A protein surface that mixes charged side chains with hydrophobic patches poses a double problem. A binder must offer partners to the charges it takes out of water, and it must fit the nonpolar surface lying between them. The site considered here, on the clostridial HTH-type transcriptional regulator ImmR, is such a surface, built from helices and loops.

The target sequence is: MAFAERLTRLRERKGLTQEDLAKKLNISRSALSLWEIGKREPNFETTTKIADFFGVSVDYLLGRTDDPRSLKEKVFDPTYEPTEVDLEELLQIANIRFMGEKLAKQDKDKLLQIAKILWEERRKIKQEEGD

The starting binder is a nanobody: EVQLVESGGGLVQPGGSLRLSCAASGRGISTYEMGWFRQAPGKGRELVASINPGGSHTYYPDSVEGRFTISRDNAKRMVYLQMNSLRAEDTAVYYCAADDLANPRKPEYYWGQGTQVTVSS

Co-folded model of the target and the binder:
């Protein structure tokens, strides 16, 4: 789904005209109109302002995901049902520590490989036990 | 499909307070933007509060800002509207509404049946 469609939907759901939203965000109404018809896209700063105003993630607004929540919001929601690759996603974006030290990207990749090996080992055991 | 049932409406005096509740069933509401709308006799529905799926961001039109507070509890599938400093012009049927932002092909709100709020001496 395109940025233009999500922007228009979010704006209309709050009952705001393009002029109303432009005033609230201190942006040009004519620029907003071009964004909503898909002729242009805003810069990153303006995209972030829009996402913050509507309370959605930038990734949602840009159409990179259908989930409007940030990953942090998803992880801390007790009703969240994670996808098969959530660990991989978390490690790619998380600034985490292990044994008192920050993990570099190469270390995260190695940990994911180890976790996949252990996961596949567990699946074999379950299959052999007559699952 | 999510189903919404409002409760907590009633008669209150001007300056009084009332808390509306909205119970969701059928599906969890964690990806839904939730809102409260109201409709006075002879008028269209107007938004009075909305809250993003994560619960961290709220929006209010100027007519109720500072007087109304929306909150949500995704685990209990509940949405609340605390209404303070009520005025006669707040008299309306109040509707809970859900917008599934994760499904852009469903552009319409799911609506509850409404609960009457009457502010009168």
């Amino acid at each position: 789904m395109a940025f233009a469609e999500r922007l228009t939907r979010l704006r209309e759901r709050k009952g705001l005209t393009q002029e109303d939203l432009a005033k609230k965000l201190n942006i040009s109404r004519s620029a907003l109109s071009l964004w909503e018809i898909g002729k242009r896209e805003p810069n990153f700063e303006t995209t972030t302002k829009i996402a913050d105003f509507f309370g959605v993630s930038v990734d949602y607004l840009l159409g990179r995901t259908d989930d409007p929540r940030s990953l942090k919001e998803k992880v801390f929601d007790p009703t969240y049902e994670p996808t098969e690759v959530d660990l991989e996603e978390l490690l790619q974006i998380a600034n985490i520590r292990f044994m008192g030290e920050k993990l570099a990207k190469q270390d995260k990749d190695k940990l994911l490989q180890i976790a996949k090996i252990l996961w596949e080992e567990r699946r074999k055991i379950k299959q052999e036990e007559g699952d | 499909e999510v189903q919404l049932v409002e409760s907590g409406g009633g008669l209150v005096q001007p300056g009084g307070s009332l808390r509306l509740s909205c119970a969701a069933s059928g599906r969890g509401i964690s990806t839904y933007e939730m809102g409260w709308f109201r409709q006075a006799p002879g008028k269209g529905r107007e938004l009075v509060a909305s809250i993003n799926p994560g619960g961290s961001h709220t929006y209010y039109p100027d007519s109720v800002e500072g007087r109304f507070t929306i909150s949500r509890d995704n685990a209990k599938r509940m949405v609340y509207l605390q209404m303070n400093s009520l005025r006669a012009e707040d008299t309306a049927v109040y509707y809970c509404a859900a917008d599934d932002l994760a499904n852009p092909r469903k552009p319409e709100y799911y609506w509850g049946q409404g609960t009457q709020v009457t502010v009168s001496s």

Residues are numbered sequentially along each chain, without an antibody numbering scheme. All structures and binding effects described here are computed, and none is measured.

At the start, the binder's CDR3 loop meets target R9, L10, R13, Y60 and P68. Binder E33, L47, S50 and Y59 surround target K14, and CDR2 also lies against target G55. Each candidate is made from the incumbent, the best design so far, and compared with it.

## Candidate 1: S56D and L101T

Binder S56 in CDR2 hydrogen-bonds to target E73, while L101 in CDR3 rests against target L10, Y60 and P68. With both replaced, the candidate is expected to be a much weaker binder and is set aside. No reliable bound arrangement emerges. Aspartate may repel E73, and threonine may cover the hydrophobic patch poorly, but their effects cannot be separated.

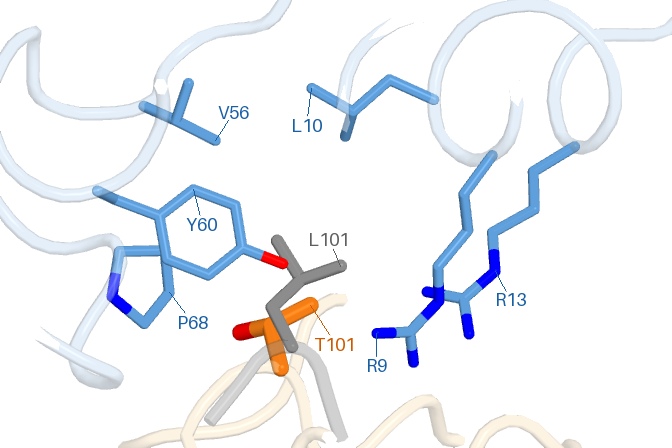
L101T is shown with target R9, L10, R13, V56, Y60 and P68, with the old side chain gray, the new one orange and target residues blue. In every panel, a dashed line is a polar contact in that particular model; the text follows the consensus of the predictions, so the two can differ.

## Candidate 2: E33W

In CDR1, E33 forms a salt bridge with target K14. With tryptophan there, the modelled interface deteriorates, so E33 stays. The ring contacts target L10, R13 and K14, but the salt bridge disappears, as does the hydrogen bond from binder S50 to K14. Added packing probably fails to repay the lysine's loss of polar partners.

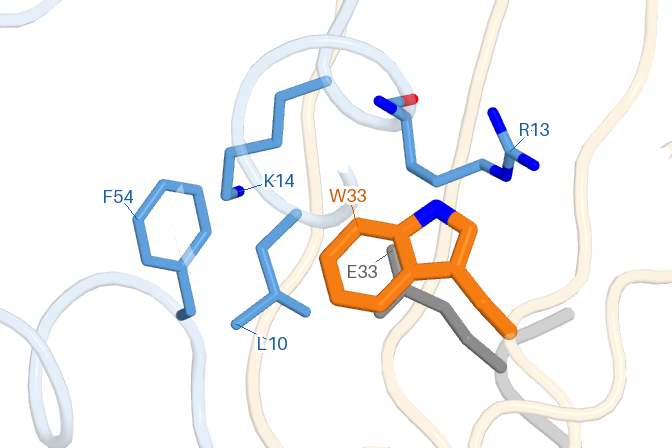
E33W is shown with target L10, R13, K14 and F54.

## Candidate 3: E108K

This replacement reverses the charge of a CDR3 residue that only grazes target R13. Predicted binding is essentially unchanged, and the incumbent stands. Lysine makes equally little contact, which suggests that the position is too peripheral for its charge to matter much.

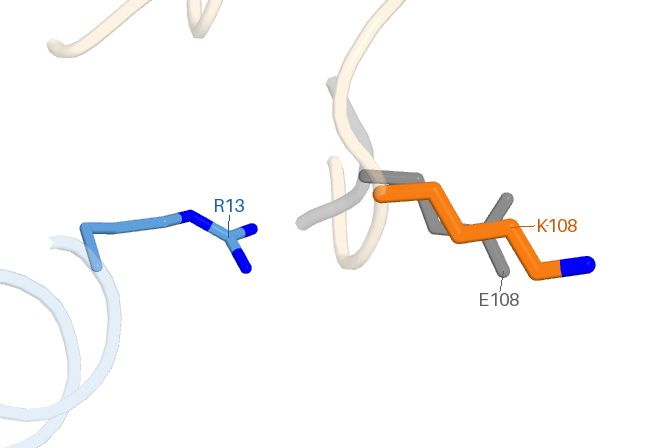
E108K is shown with target R13.

## Candidate 4: S56R

Binder S56, the hydrogen-bond partner of target E73, now changes alone. The modelled interface is about as good as before, and serine is retained. Although opposite in charge to E73, arginine finds no lasting contact with the target. The original hydrogen bond therefore seems to contribute little.

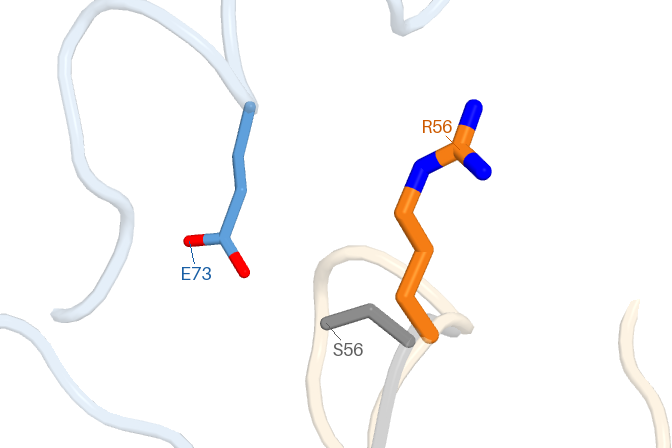
S56R is shown with target E73.

## Candidate 5: H57T

H57 in CDR2 hydrogen-bonds to the backbone of target D52 and F53 and lies against F53, F54 and G55. The threonine variant is expected to be a stronger binder and becomes the incumbent. T57 touches only G55, while binder Y59 gains contact with target K24. A smaller residue may let the neighbouring segment settle more comfortably, even though its own contacts dwindle.

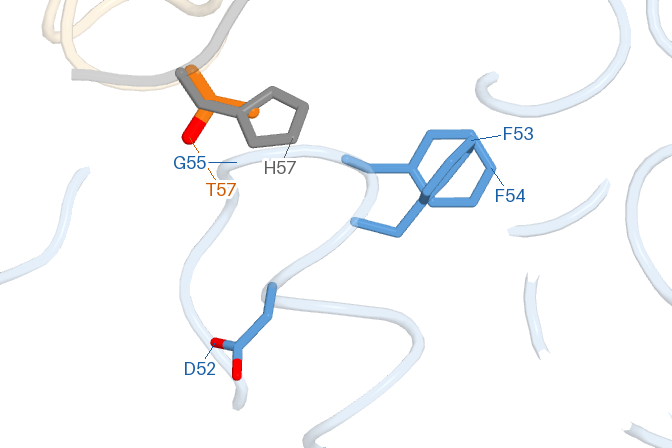
H57T is shown with target D52, F53, F54 and G55.

## Candidate 6: P107S and Y109L

Both CDR3 residues meet target R13: P107 through a backbone hydrogen bond, and Y109 through packing and a hydrogen bond to the arginine's backbone. The modelled interface improves, and both replacements are carried forward. S107 keeps the backbone bond, while L109 keeps only the packing. These contacts do not explain the gain, and neither replacement can be credited alone.

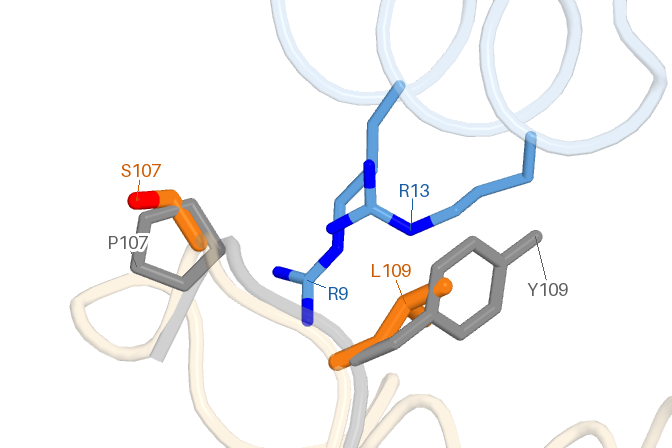
P107S and Y109L are shown with target R9 and R13.

## Candidate 7: N103R

N103 in CDR3 hydrogen-bonds through its backbone to target R9. With arginine here, the candidate is expected to be a stronger binder, and it takes over as incumbent.

R103 makes the same backbone bond, but its neighbours change. Binder L101 and R105 now lie against target R9, and R105 forms a salt bridge with target E12. Backbone bonds from binder K106 to R9 and from binder S107 to target R13 are lost. The benefit is probably indirect, arising from a rearranged loop.

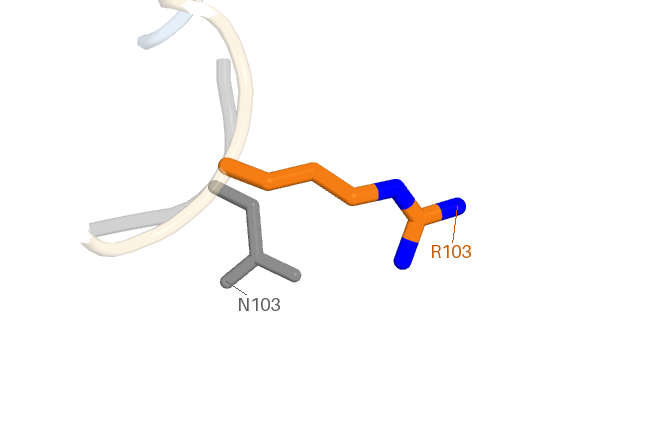
N103R is shown with no target residue near enough to be drawn.

## Candidate 8: D99E

D99 in CDR3 forms salt bridges with target R9 and R13. Glutamate preserves its charge and adds a methylene group. The modelled interface deteriorates sharply, and the replacement is dropped. The salt bridges survive, although binder L101 loses contact with R9. The contacts hardly account for so large an effect, but the extra length may strain the loop's fit.

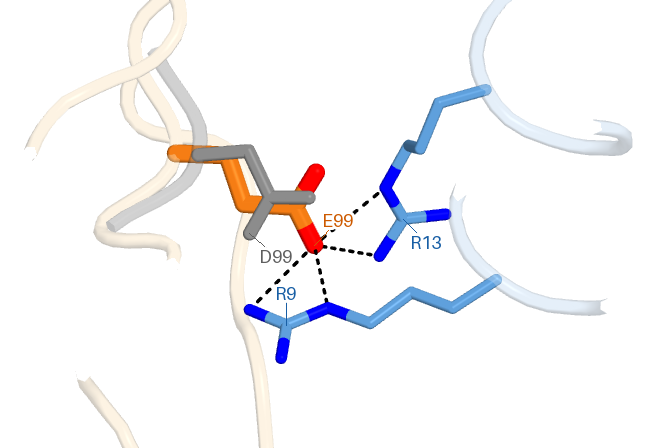
D99E is shown with target R9 and R13.

## Candidate 9: R105Q

Binder R105 lies against target R9 and pairs with E12, while sitting near the like charge of target R13. The glutamine variant is expected to be a weaker binder, so arginine remains. Q105 scarcely reaches R9, the salt bridge is gone, and binder L101 also parts from R9. The arginine's favorable contacts apparently outweigh any repulsion from R13.

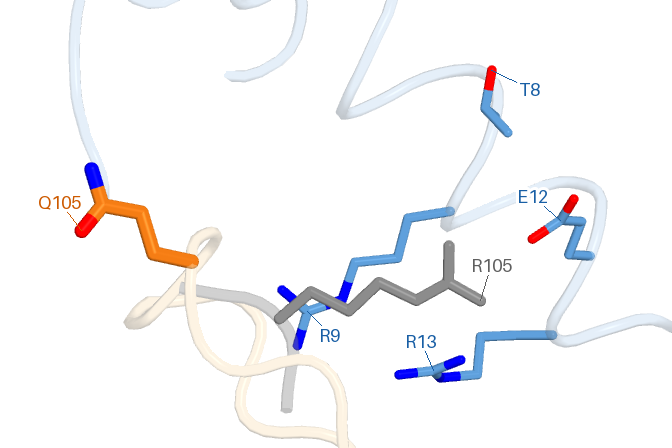
R105Q is shown with target T8, R9, E12 and R13.

## Candidate 10: A102L

A102 in CDR3 makes only glancing contact with target D66 and P68. When it becomes leucine, the modelled interface deteriorates, and the incumbent is kept. L102 reaches target D66 and D67, but binder T31 loses its packing with P68, as does binder L101 with target Y60. Nonpolar contact with acidic residues is probably a poor exchange for these.

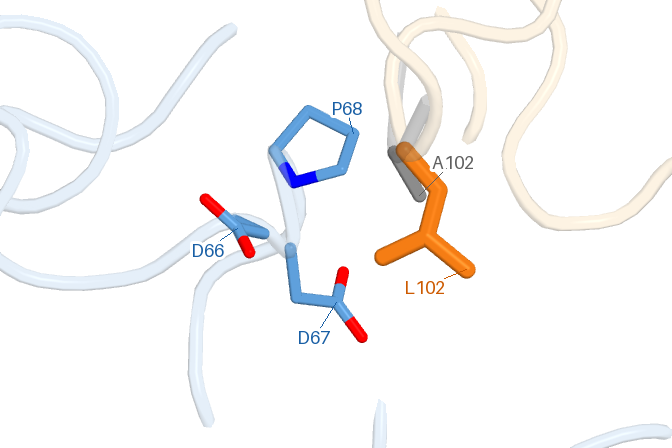
A102L is shown with target D66, D67 and P68.

## Candidate 11: P53N and R105E

P53 in CDR2 rests on target P68, and R105 in CDR3 engages target R9 and E12. This double replacement is expected to give a much weaker binder and is discarded. N53 still touches P68, whereas E105 loses the salt bridge and only brushes R9. Repulsion from E12 is plausible, but removing a rigid proline may also contribute.

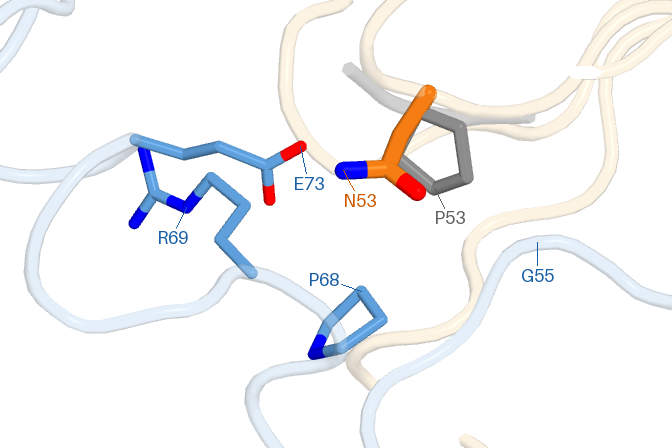
P53N is shown with target G55, P68, R69 and E73.

## Candidate 12: S50D and D99S

Binder S50 hydrogen-bonds to target K14, and binder D99 pairs with target R9 and R13. Together the replacements move a negative charge from CDR3 to CDR2. The modelled interface deteriorates greatly, and neither is kept.

D50 forms salt bridges with R13 and K14, and S99 hydrogen-bonds to R9. However, binder L101 and R105 lose their packing with R9, and R105 releases target E12. The placement of the charge seems to matter, although neither change is tested alone.

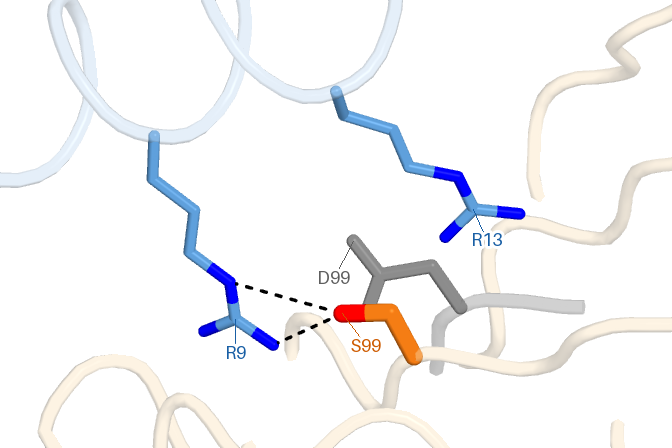
D99S is shown with target R9 and R13.

## Candidate 13: L101Y

Binder L101 nestles among target R9, L10, Y60 and P68, with its backbone hydrogen-bonded to Y60. The tyrosine variant is expected to be a far weaker binder, so leucine stays. Y101 keeps most of these contacts and adds target V56, but it leaves R9, and binder R105 loses both R9 and target E12. The larger ring probably displaces the surrounding loop.

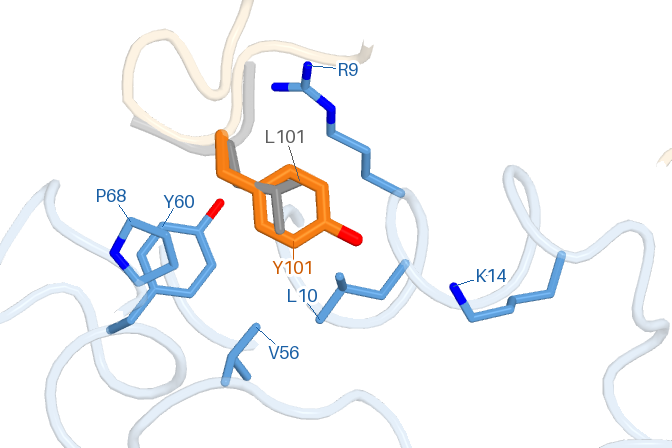
L101Y is shown with target R9, L10, K14, V56, Y60 and P68.

## Candidate 14: T31E

T31 in CDR1 sits against target P68. With glutamate, the modelled interface deteriorates severely, and the incumbent holds. E31 gains a salt bridge with target R69, but neither it nor binder P53 now rests on P68, and binder L101 loses target R9. A salt bridge that must compete with water may be worth less than the packing it disturbs.

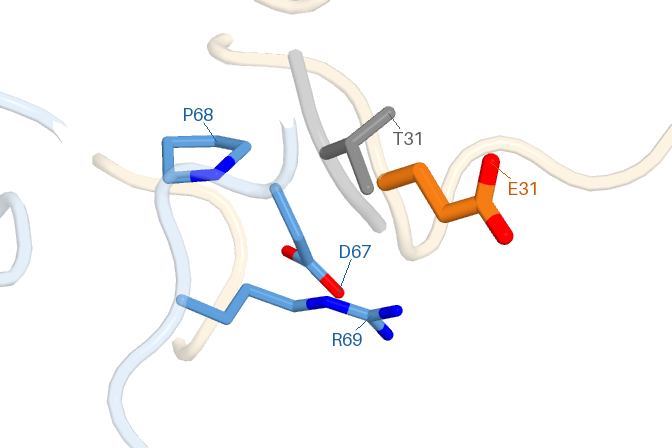
T31E is shown with target D67, P68 and R69.

## Candidate 15: R105N

Binder R105, which contacts target R9 and E12, is exchanged for a short, neutral amide. The candidate is expected to be a weaker binder and is not adopted. Like glutamine, asparagine hardly touches R9 and cannot form the salt bridge. New backbone hydrogen bonds elsewhere in CDR3 apparently do not make up for the missing reach and charge.

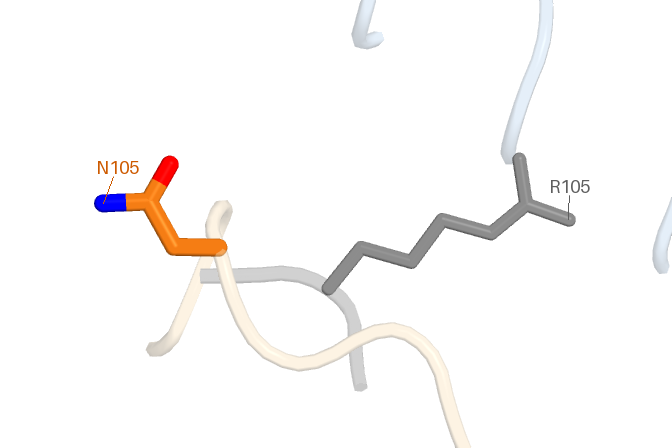
R105N is shown with the old binder laid onto the new pose and no target residue near enough to be drawn.

## Candidate 16: S50T

S50 in CDR2 hydrogen-bonds to target K14, and threonine adds a methyl group beside its hydroxyl. Predicted binding stays about the same, leaving the incumbent in place. T50 preserves the bond, so the methyl seems to be tolerated without adding anything.

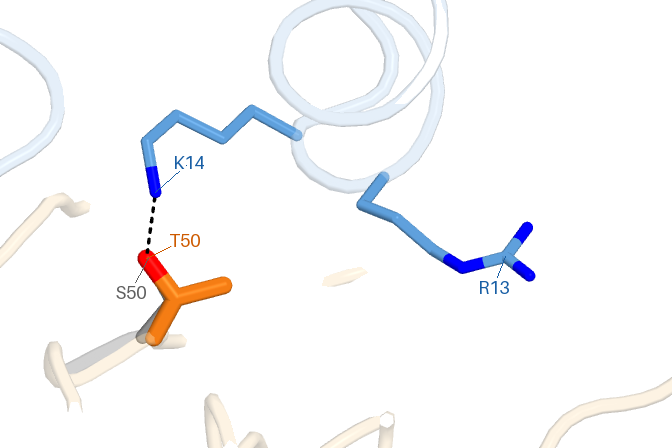
S50T is shown with target R13 and K14.

## The resulting design

The best design is candidate 7, which carries H57T, N103R, P107S and Y109L and is expected to be a much stronger binder than the starting nanobody.

Its sequence is: EVQLVESGGGLVQPGGSLRLSCAASGRGISTYEMGWFRQAPGKGRELVASINPGGSTTYYPDSVEGRFTISRDNAKRMVYLQMNSLRAEDTAVYYCAADDLARPRKSELYWGQGTQVTVSS

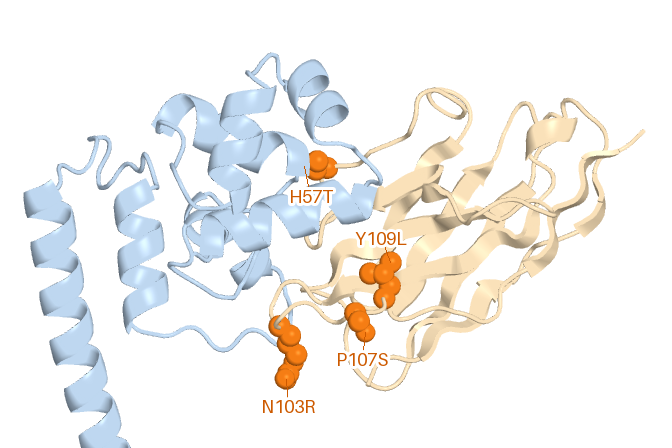
The whole final complex is shown with the target pale blue, the binder pale orange and the side chains that differ from the start as orange spheres.

The predictions favor a CDR3 fitted closely around target R9 and R13. It works best with a short acid at binder position 99 to pair with those arginines, leucine at 101 for the hydrophobic patch of target L10, Y60 and P68, and arginine at 105 to reach target E12. Arginine at binder position 103 appears to support this arrangement, and S107 and L109 are favored as a pair.

Outside CDR3, the models favor polar partners for target K14, supplied by an acid at binder position 33 and a small hydroxyl side chain at 50. They also favor keeping binder T31 and P53 against target P68, and threonine over histidine at binder position 57. Binder positions 56 and 108 each accept a positive charge without predicted benefit.

The changes to avoid are extra bulk at binder positions 101 and 102, a longer acid at 99, loss of the charge at 33 or 105, and an acid at 31. On this surface, a new contact seldom improves predicted binding when it costs the packing around target R9 or P68.